# Shaping a minibinder for a DUF2716 protein

A loop tryptophan marks this site on the DUF2716 domain-containing protein from Actinomycetes, next to strands bearing aliphatic and aromatic side chains. Every structure and binding effect discussed here is computed rather than measured.

The target, possibly one domain of the protein: MPSVTVDLRPIFAARSHLGFAAGANAVNSLTLLSLVRTLEPDTSLVVLDWQHQMYRFWPHRFACLPDPQWQTEVFPTGDYYIFLTEDMSTGTFGHPWEKTLCVFGEPLVSSLVPLLTSWPPTKRSNQ

The starting binder, 65 residues long: MKKEKLMKRLRKLLKKLELPENMFEPEDEIPEKSKEIQKEIFAIFAQLVLGETDEEFKERAKRRR

This is the structural model for those sequences.
């Protein structure tokens, strides 16, 4: 399974709640954009929140909502989160303790990883 | 455990889960059986994607407490 693990430490290290929220929201939004761009319109994912809710998620339908509210974020704010296509080929694994987002599945990796690595934190650095 | 065997196990476990559409209500408790299936799914995924052993994953999950 092709995968790339993205370092989220710059976002976790934000000194303000606004900087942290902006970074976390960027991860969520860029992931949604990439899922919509790379998956067939009727594709659903399994969403797993460690020891909590589990449900089916349709990225195209979610993106069409007027004010979409994430039930489980892609960014691992509080726990382990998995977003996984039903054929298990594509998705994300958010690891809150390692402070990483693993992106897997070639179409998603090719679309999402460049976006995530080009998003500057609120504090710009050469990290 | 070999990658193919883990993928096969993961697929079997996912089929056992009964998944509602997106959660729009306040927190619902999941059945204890579903919690155990979910734990195994996460452990398999940590092995497949991060190369963590089952023991390493469980140890990190405990530090949350």

The binder's first helix rests against target Met88, and the following loop runs past target Met54, Tyr55 and Arg56. Its second helix covers target Leu48, Ile82 and Phe93, and joins the third in contacting that tryptophan, Trp50. Each mutant is compared with the parent sequence, meaning the best design so far.

## L10V+L19F

What does L10V+L19F do to binding? It enhances predicted binding, and the mutant becomes the parent sequence. In the binder's first helix, Val10 still meets target Met88. In the loop, Phe19 keeps leucine's partners and also reaches target Leu48. The larger ring plausibly covers this hydrophobic patch better, though neither change is tested alone.

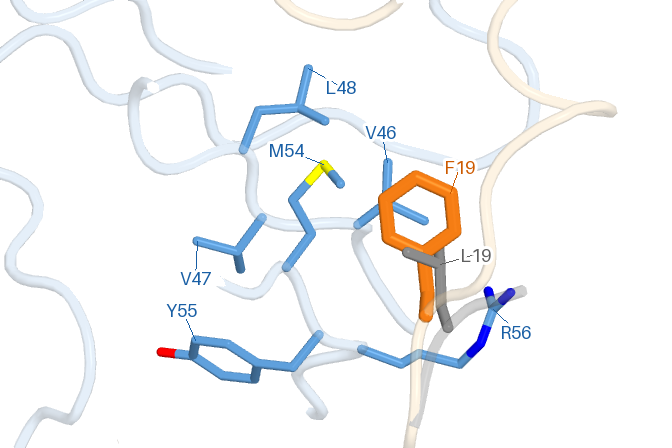
L19F, with the old side chain gray and the new one orange, among blue target residues including Val46, Leu48 and Met54. The close-ups each come from a single predicted structure, whose polar contacts are dashed; only those that persist from model to model count as bonds in the text.

## F19L+F24Y

Does F19L+F24Y leave binding better or worse? Worse, by prediction, so the parent sequence stays. Returning binder position 19 to leucine gives up target Leu48 and Tyr55, while loop residue 24 only grazes target Gln71 with either ring. The smaller side chain at 19 is the likelier cause.

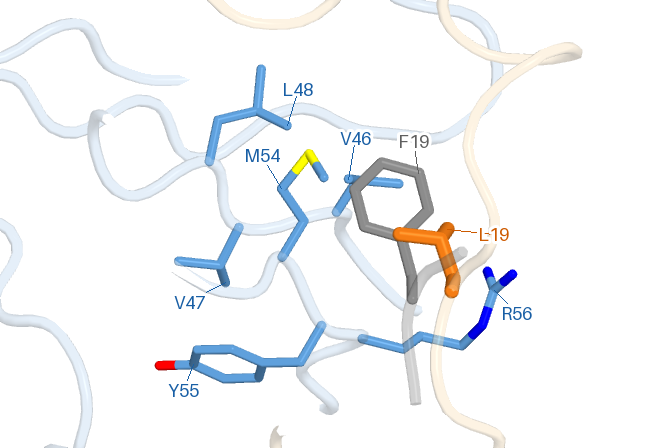
F19L beside target Val46, Leu48, Met54 and Tyr55.

## M23G+F42Y+R65Q

Is M23G+F42Y+R65Q a gain or a loss? Seemingly a large loss, with no reliably predicted complex. In the parent's second helix, Phe42 nestles among target Leu48, Trp50, Tyr80, Ile82 and Phe93, where a hydroxyl may be costly to bury. Glycine could also loosen the binder's loop, whereas its terminal Arg65 has no lasting contact to lose.

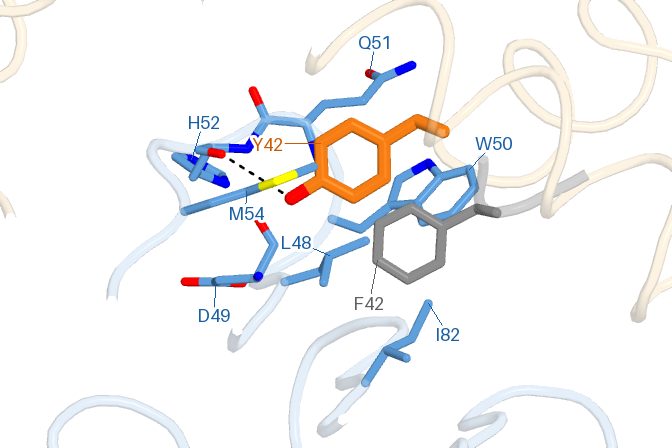
F42Y near target Leu48, Trp50 and Ile82.

## F19L+I30R+F42M

Would you estimate that F19L+I30R+F42M strengthens, weakens or preserves binding? It weakens it greatly, as computed. Binder Met42 lacks the ring's contacts with target Tyr81 and Phe93, Leu19 lets go of target Leu48 and Tyr55, and loop residue Arg30 misses target Gln51. Removing both rings probably leaves hydrophobic surface poorly covered.

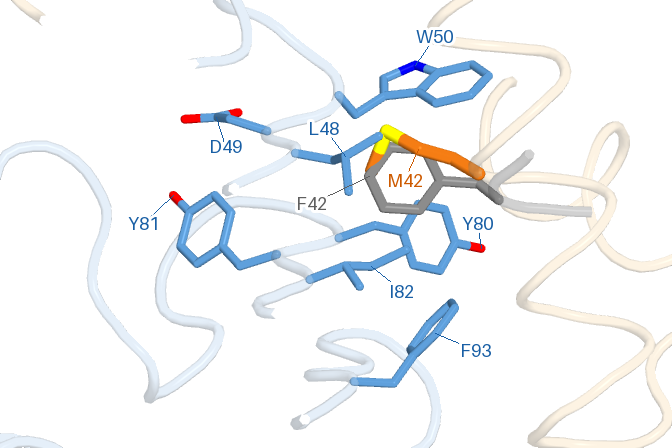
F42M among target Trp50, Tyr80, Ile82 and Phe93.

## L17S+E21G+F57N

Does L17S+E21G+F57N reduce affinity? Yes, predicted affinity falls sharply, and the binder cannot be placed with confidence. In the parent, loop residues Leu17 and Glu21 lean on target Met54 and Trp58, and third-helix Phe57 meets target Trp50 and Tyr80. Smaller replacements presumably weaken all these supports at once.

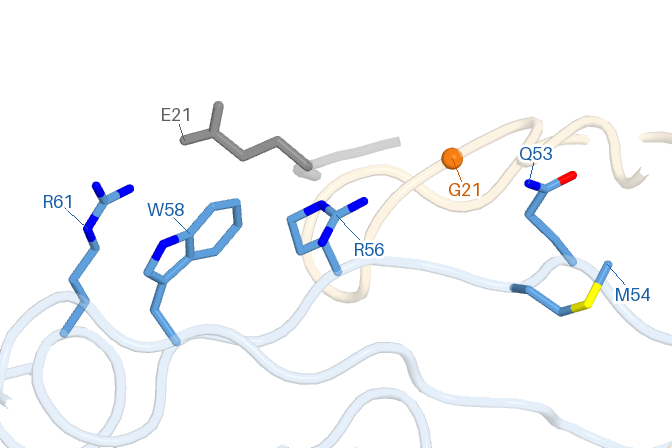
E21G, laid onto the parent's pose, near target Arg56 and Trp58.

## L14V+F19L

How does L14V+F19L affect binding? It severely impairs modelled binding. Binder Leu14, in the first helix, and Phe19 both reach target Leu48, and neither smaller replacement does. The salt bridge from binder Arg60 to target Glu98 also disappears. The drop exceeds that of F19L+F24Y, suggesting that valine adds its own cost.

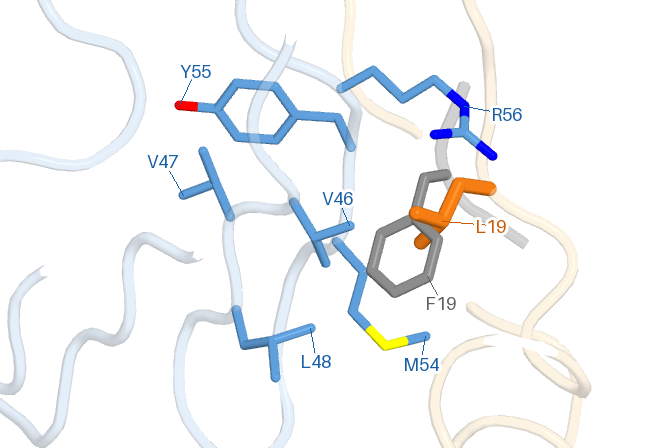
F19L alongside target Val46, Leu48 and Arg56.

## R11F+I30H+F45I

Is binding better or worse with R11F+I30H+F45I? It is predicted to be worse. Binder Phe11 meets target Met88 as arginine does, but His30 loses the loop's hold on target Gln51, His52 and Gln53. In the second helix, Ile45 falls short of target Leu84 and Phe104. Either loss could contribute.

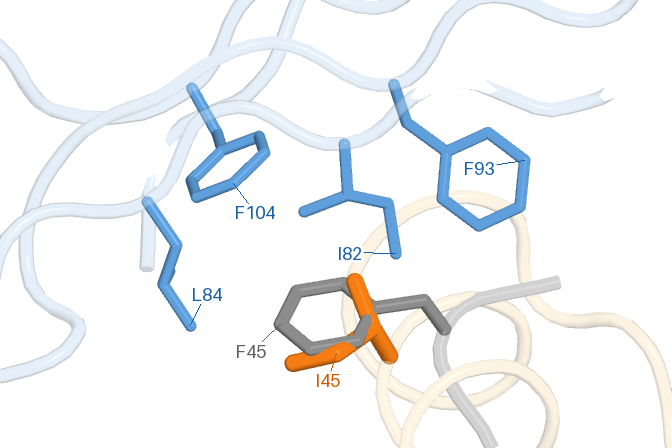
F45I facing target Ile82, Leu84, Phe93 and Phe104.

## P20Q+F42W+F57W

Would you call P20Q+F42W+F57W a gain or a loss? Apparently a heavy loss, and no dependable binding arrangement is predicted. Binder positions 42 and 57 both adjoin target Trp50 and Tyr80, so bulkier rings may crowd that space. Replacing binder Pro20 could also unsettle its backbone hydrogen bond with target Arg56.

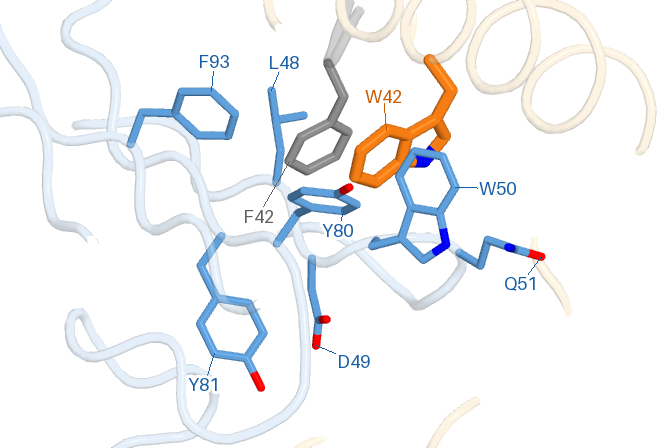
F42W, laid onto the parent's pose, near target Trp50, Tyr80 and Phe93.

## F19L+D28E+F42L

Does F19L+D28E+F42L strengthen, weaken or preserve binding? It weakens it greatly, by this estimate, leaving the binder's placement uncertain. Binder Asp28, in the loop, only brushes target Gln53, and glutamate keeps its charge. Suspicion therefore falls on the leucines, which are hydrophobic but lack phenylalanine's broad, flat face.

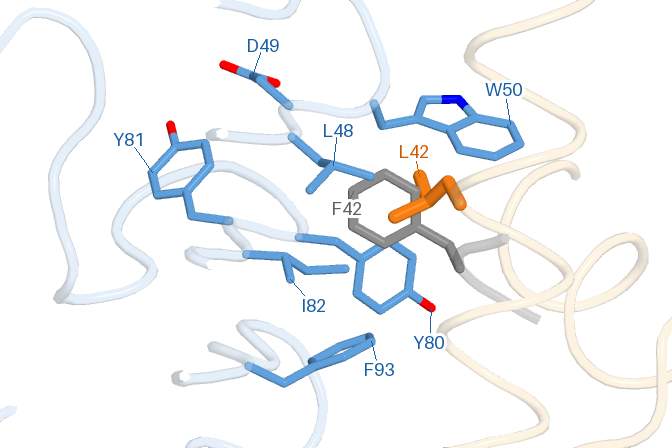
F42L among target Leu48, Trp50, Tyr80 and Phe93.

## F19W+E21W+K39F

Does F19W+E21W+K39F lower affinity? Yes, it lowers predicted affinity. Binder Trp19 finds no stable partner, Trp21 lies against target Gln53 and Met54 instead of Trp58, and Pro20 loses its backbone bond to target Arg56. Second-helix Phe39 keeps target Trp50 but loses Gln51. The loop seems to rearrange around the added bulk.

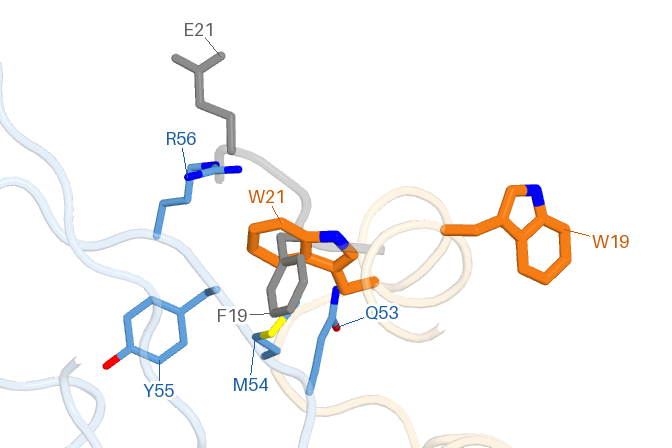
F19W+E21W, with the old binder laid onto the new pose, near target Gln53, Met54 and Arg56.

## M23G+K39E+F45L

Is M23G+K39E+F45L worth pursuing? Not for binding, which is predicted to be about unchanged, so the parent sequence stays. Binder Gly23 keeps its hydrogen bond to target Gln71, which uses the binder's backbone, and Glu39 hydrogen-bonds to target Gln51. That may offset binder Leu45 losing target Leu84 and Phe104.

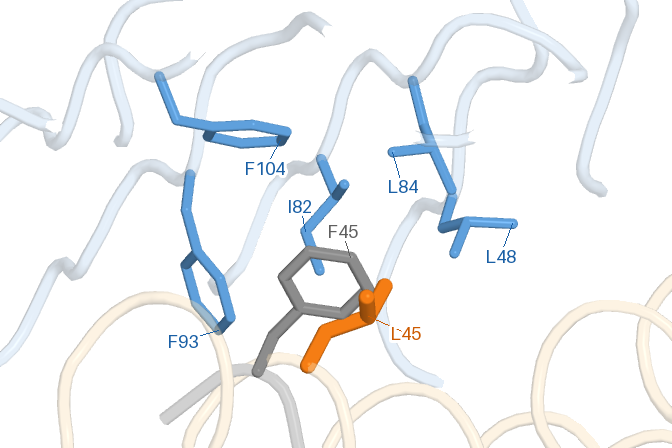
F45L beside target Ile82, Leu84, Phe93 and Phe104.

## P20G+E52Q+F57Y

What happens to binding with P20G+E52Q+F57Y? It is predicted to suffer badly. Binder Gly20 bonds to the backbone of target Met54 instead of Arg56, suggesting a slipped loop, and Tyr57 only skims target Trp50 and Tyr80. Binder Gln52 removes a negative charge near target Glu98, but any benefit appears outweighed.

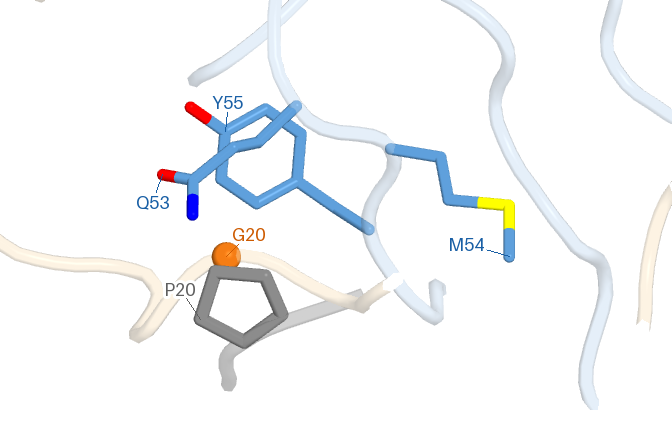
P20G, with the old binder laid onto the new pose, near target Gln53, Met54 and Tyr55.

## L14V+Q38R+K39R

Does L14V+Q38R+K39R bind better or worse than the parent sequence? Far worse, as modelled. In the binder's second helix, Gln38 hydrogen-bonds to the backbone of target Asp49, Gln51 and His52, and arginine trades Gln51 for Trp50. Binder Arg39 also loses target Gln51, and Val14 loses target Leu48. Altered bonding and thinner packing may both matter.

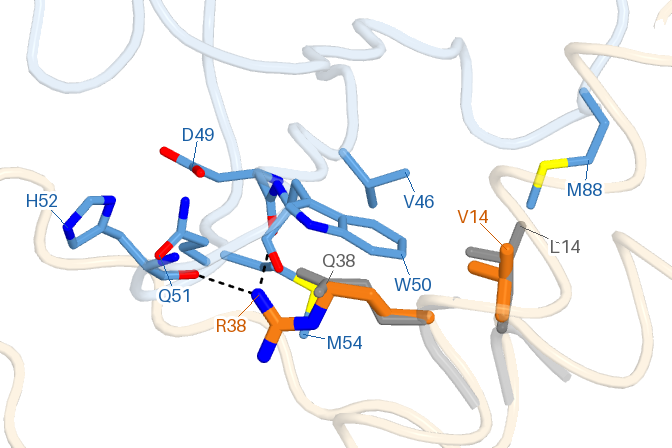
Q38R+L14V with target Asp49, Trp50, Gln51, His52 and Met88.

## F24Y+R60E+K62A

Is F24Y+R60E+K62A a gain or a loss, in your view? It is a large predicted gain, and the mutant becomes the parent sequence. In the binder's third helix, Glu60 gives up arginine's salt bridge and sits near the like charge of target Glu98. In exchange, it hydrogen-bonds to target Tyr80 and His95 and lies against Trp97, which may be worth more than the ion pair.

Binder Tyr24 now meets target Gln53, while position 62 stays out of contact. The binder's loop loosens its hold at Phe19, Pro20 and Glu21. Glu60 is a tempting explanation for the gain, but no mutant isolates it.

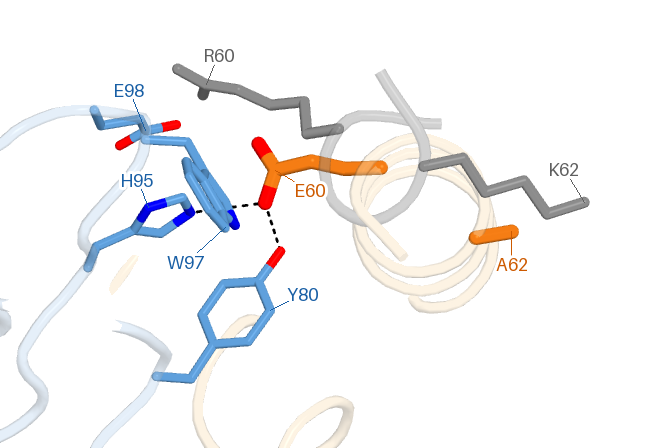
R60E+K62A with target Tyr80, His95, Trp97 and Glu98.

## F19L+M23G

Would you expect F19L+M23G to strengthen, weaken or preserve binding? It greatly weakens computed binding. In this parent, Phe19 only grazes target Gln53 and Met23 has no regular partner, whereas binder Leu19 reaches target Val46, Met54 and Arg56, and Gly23 bonds to target Gln71. Binder Ile30 and Gln38 do lose interactions with target Gln51, but the contacts hardly explain so large a drop.

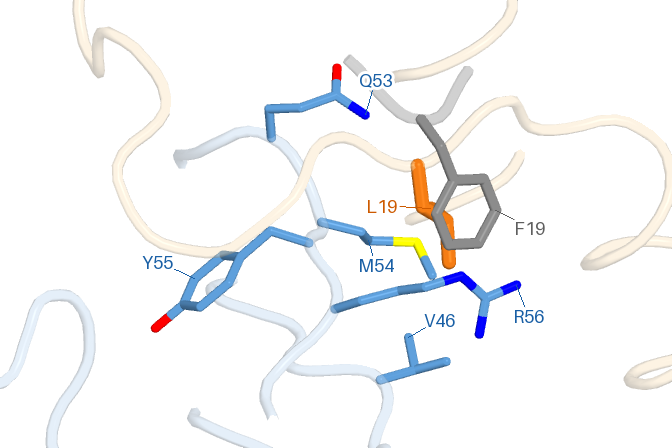
F19L near target Val46, Gln53, Met54 and Arg56.

## F19L+K35L+F45L

Does F19L+K35L+F45L cost affinity? Yes, expected affinity falls. Binder Leu19 picks up target Val46, Met54 and Arg56, and second-helix Leu35 settles against target Gln51, which lysine only brushes. However, binder Leu45 loses target Phe104, and Tyr24 loses target Gln53. These mixed shifts single out no cause.

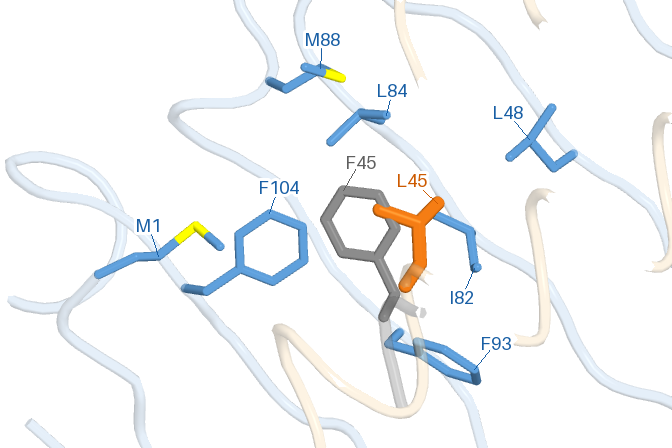
F45L among target Ile82, Leu84, Phe93 and Phe104.

## M23G+K39E+F45L

Is M23G+K39E+F45L worth pursuing on the current parent sequence? No, here it is predicted to bind worse. Binder Leu45 gains target Leu48 but loses Phe93 and Phe104, and Gly23 makes only glancing contact. Binder Glu39 stays on target Trp50 without its earlier bond to Gln51, perhaps removing the compensation. The same changes can fare differently in a different background.

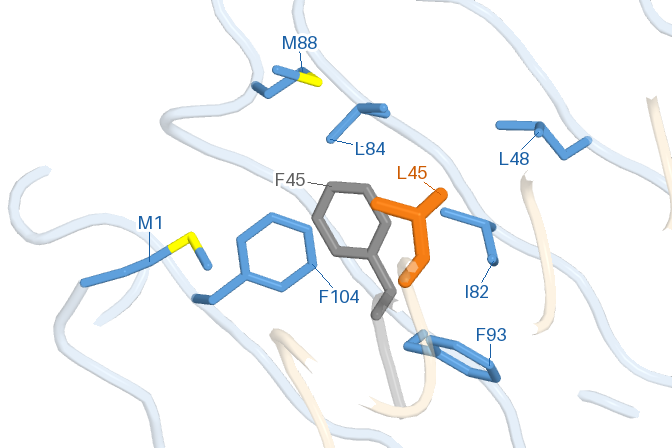
F45L near target Leu48, Ile82, Phe93 and Phe104.

## V10L+D28V+F45L

What does V10L+D28V+F45L do to binding? It enhances predicted binding, and the changes are kept. Binder Leu10 still meets target Met88, Val28 lightly touches target Gln53, and Leu45 holds target Ile82, Leu84 and Phe93 while losing Phe104. Meanwhile, binder Phe19, Pro20 and Glu21 regain target Tyr55, Arg56 and Trp58, respectively. A reseated loop may explain the gain, though which change brings it about is unclear.

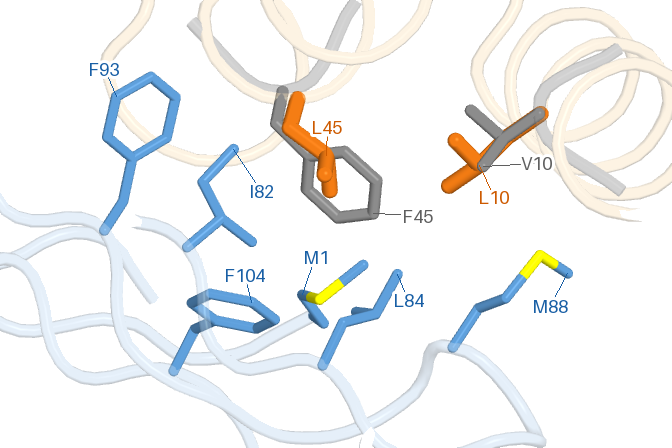
F45L+V10L with target Ile82, Leu84, Met88 and Phe93.

## What this target wants

The best design overall carries L19F+F24Y+D28V+F45L+R60E+K62A, with position 10 back at leucine. It is predicted to bind far better than the start, through a confidently modelled interface.

Its sequence: MKKEKLMKRLRKLLKKLEFPENMYEPEVEIPEKSKEIQKEIFAILAQLVLGETDEEFKEEAARRR

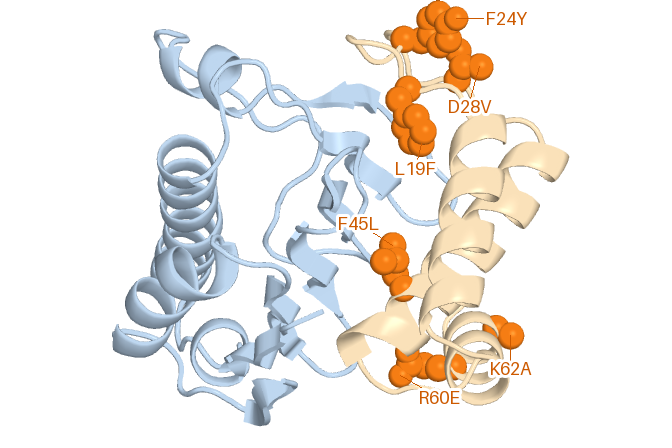
The final complex, with the target pale blue, the binder pale orange and side chains that differ from the start as orange spheres.

The predictions favor phenylalanine at binder positions 42 and 57, against target Trp50 and Tyr80, and at 19, beside target Val46 and Met54. Every mutant replacing one of these rings fares worse, although always alongside other changes. They also favor leucine at binder position 14, near target Met88, and glutamine at 38, bonding to the backbone around target Trp50. Binder position 45 suits a hydrophobic side chain over target Ile82, Leu84 and Phe93, with leucine acceptable in some backgrounds. Glutamate at binder position 60, bonding to target Tyr80 and His95, is favored in company with binder Tyr24 and Ala62.

The same predictions argue against shrinking or enlarging the rings at binder positions 19, 42 and 57, adding hydroxyls at 42 or 57, shortening Leu14, or replacing Pro20, whose backbone helps hold the binder's loop against target Arg56.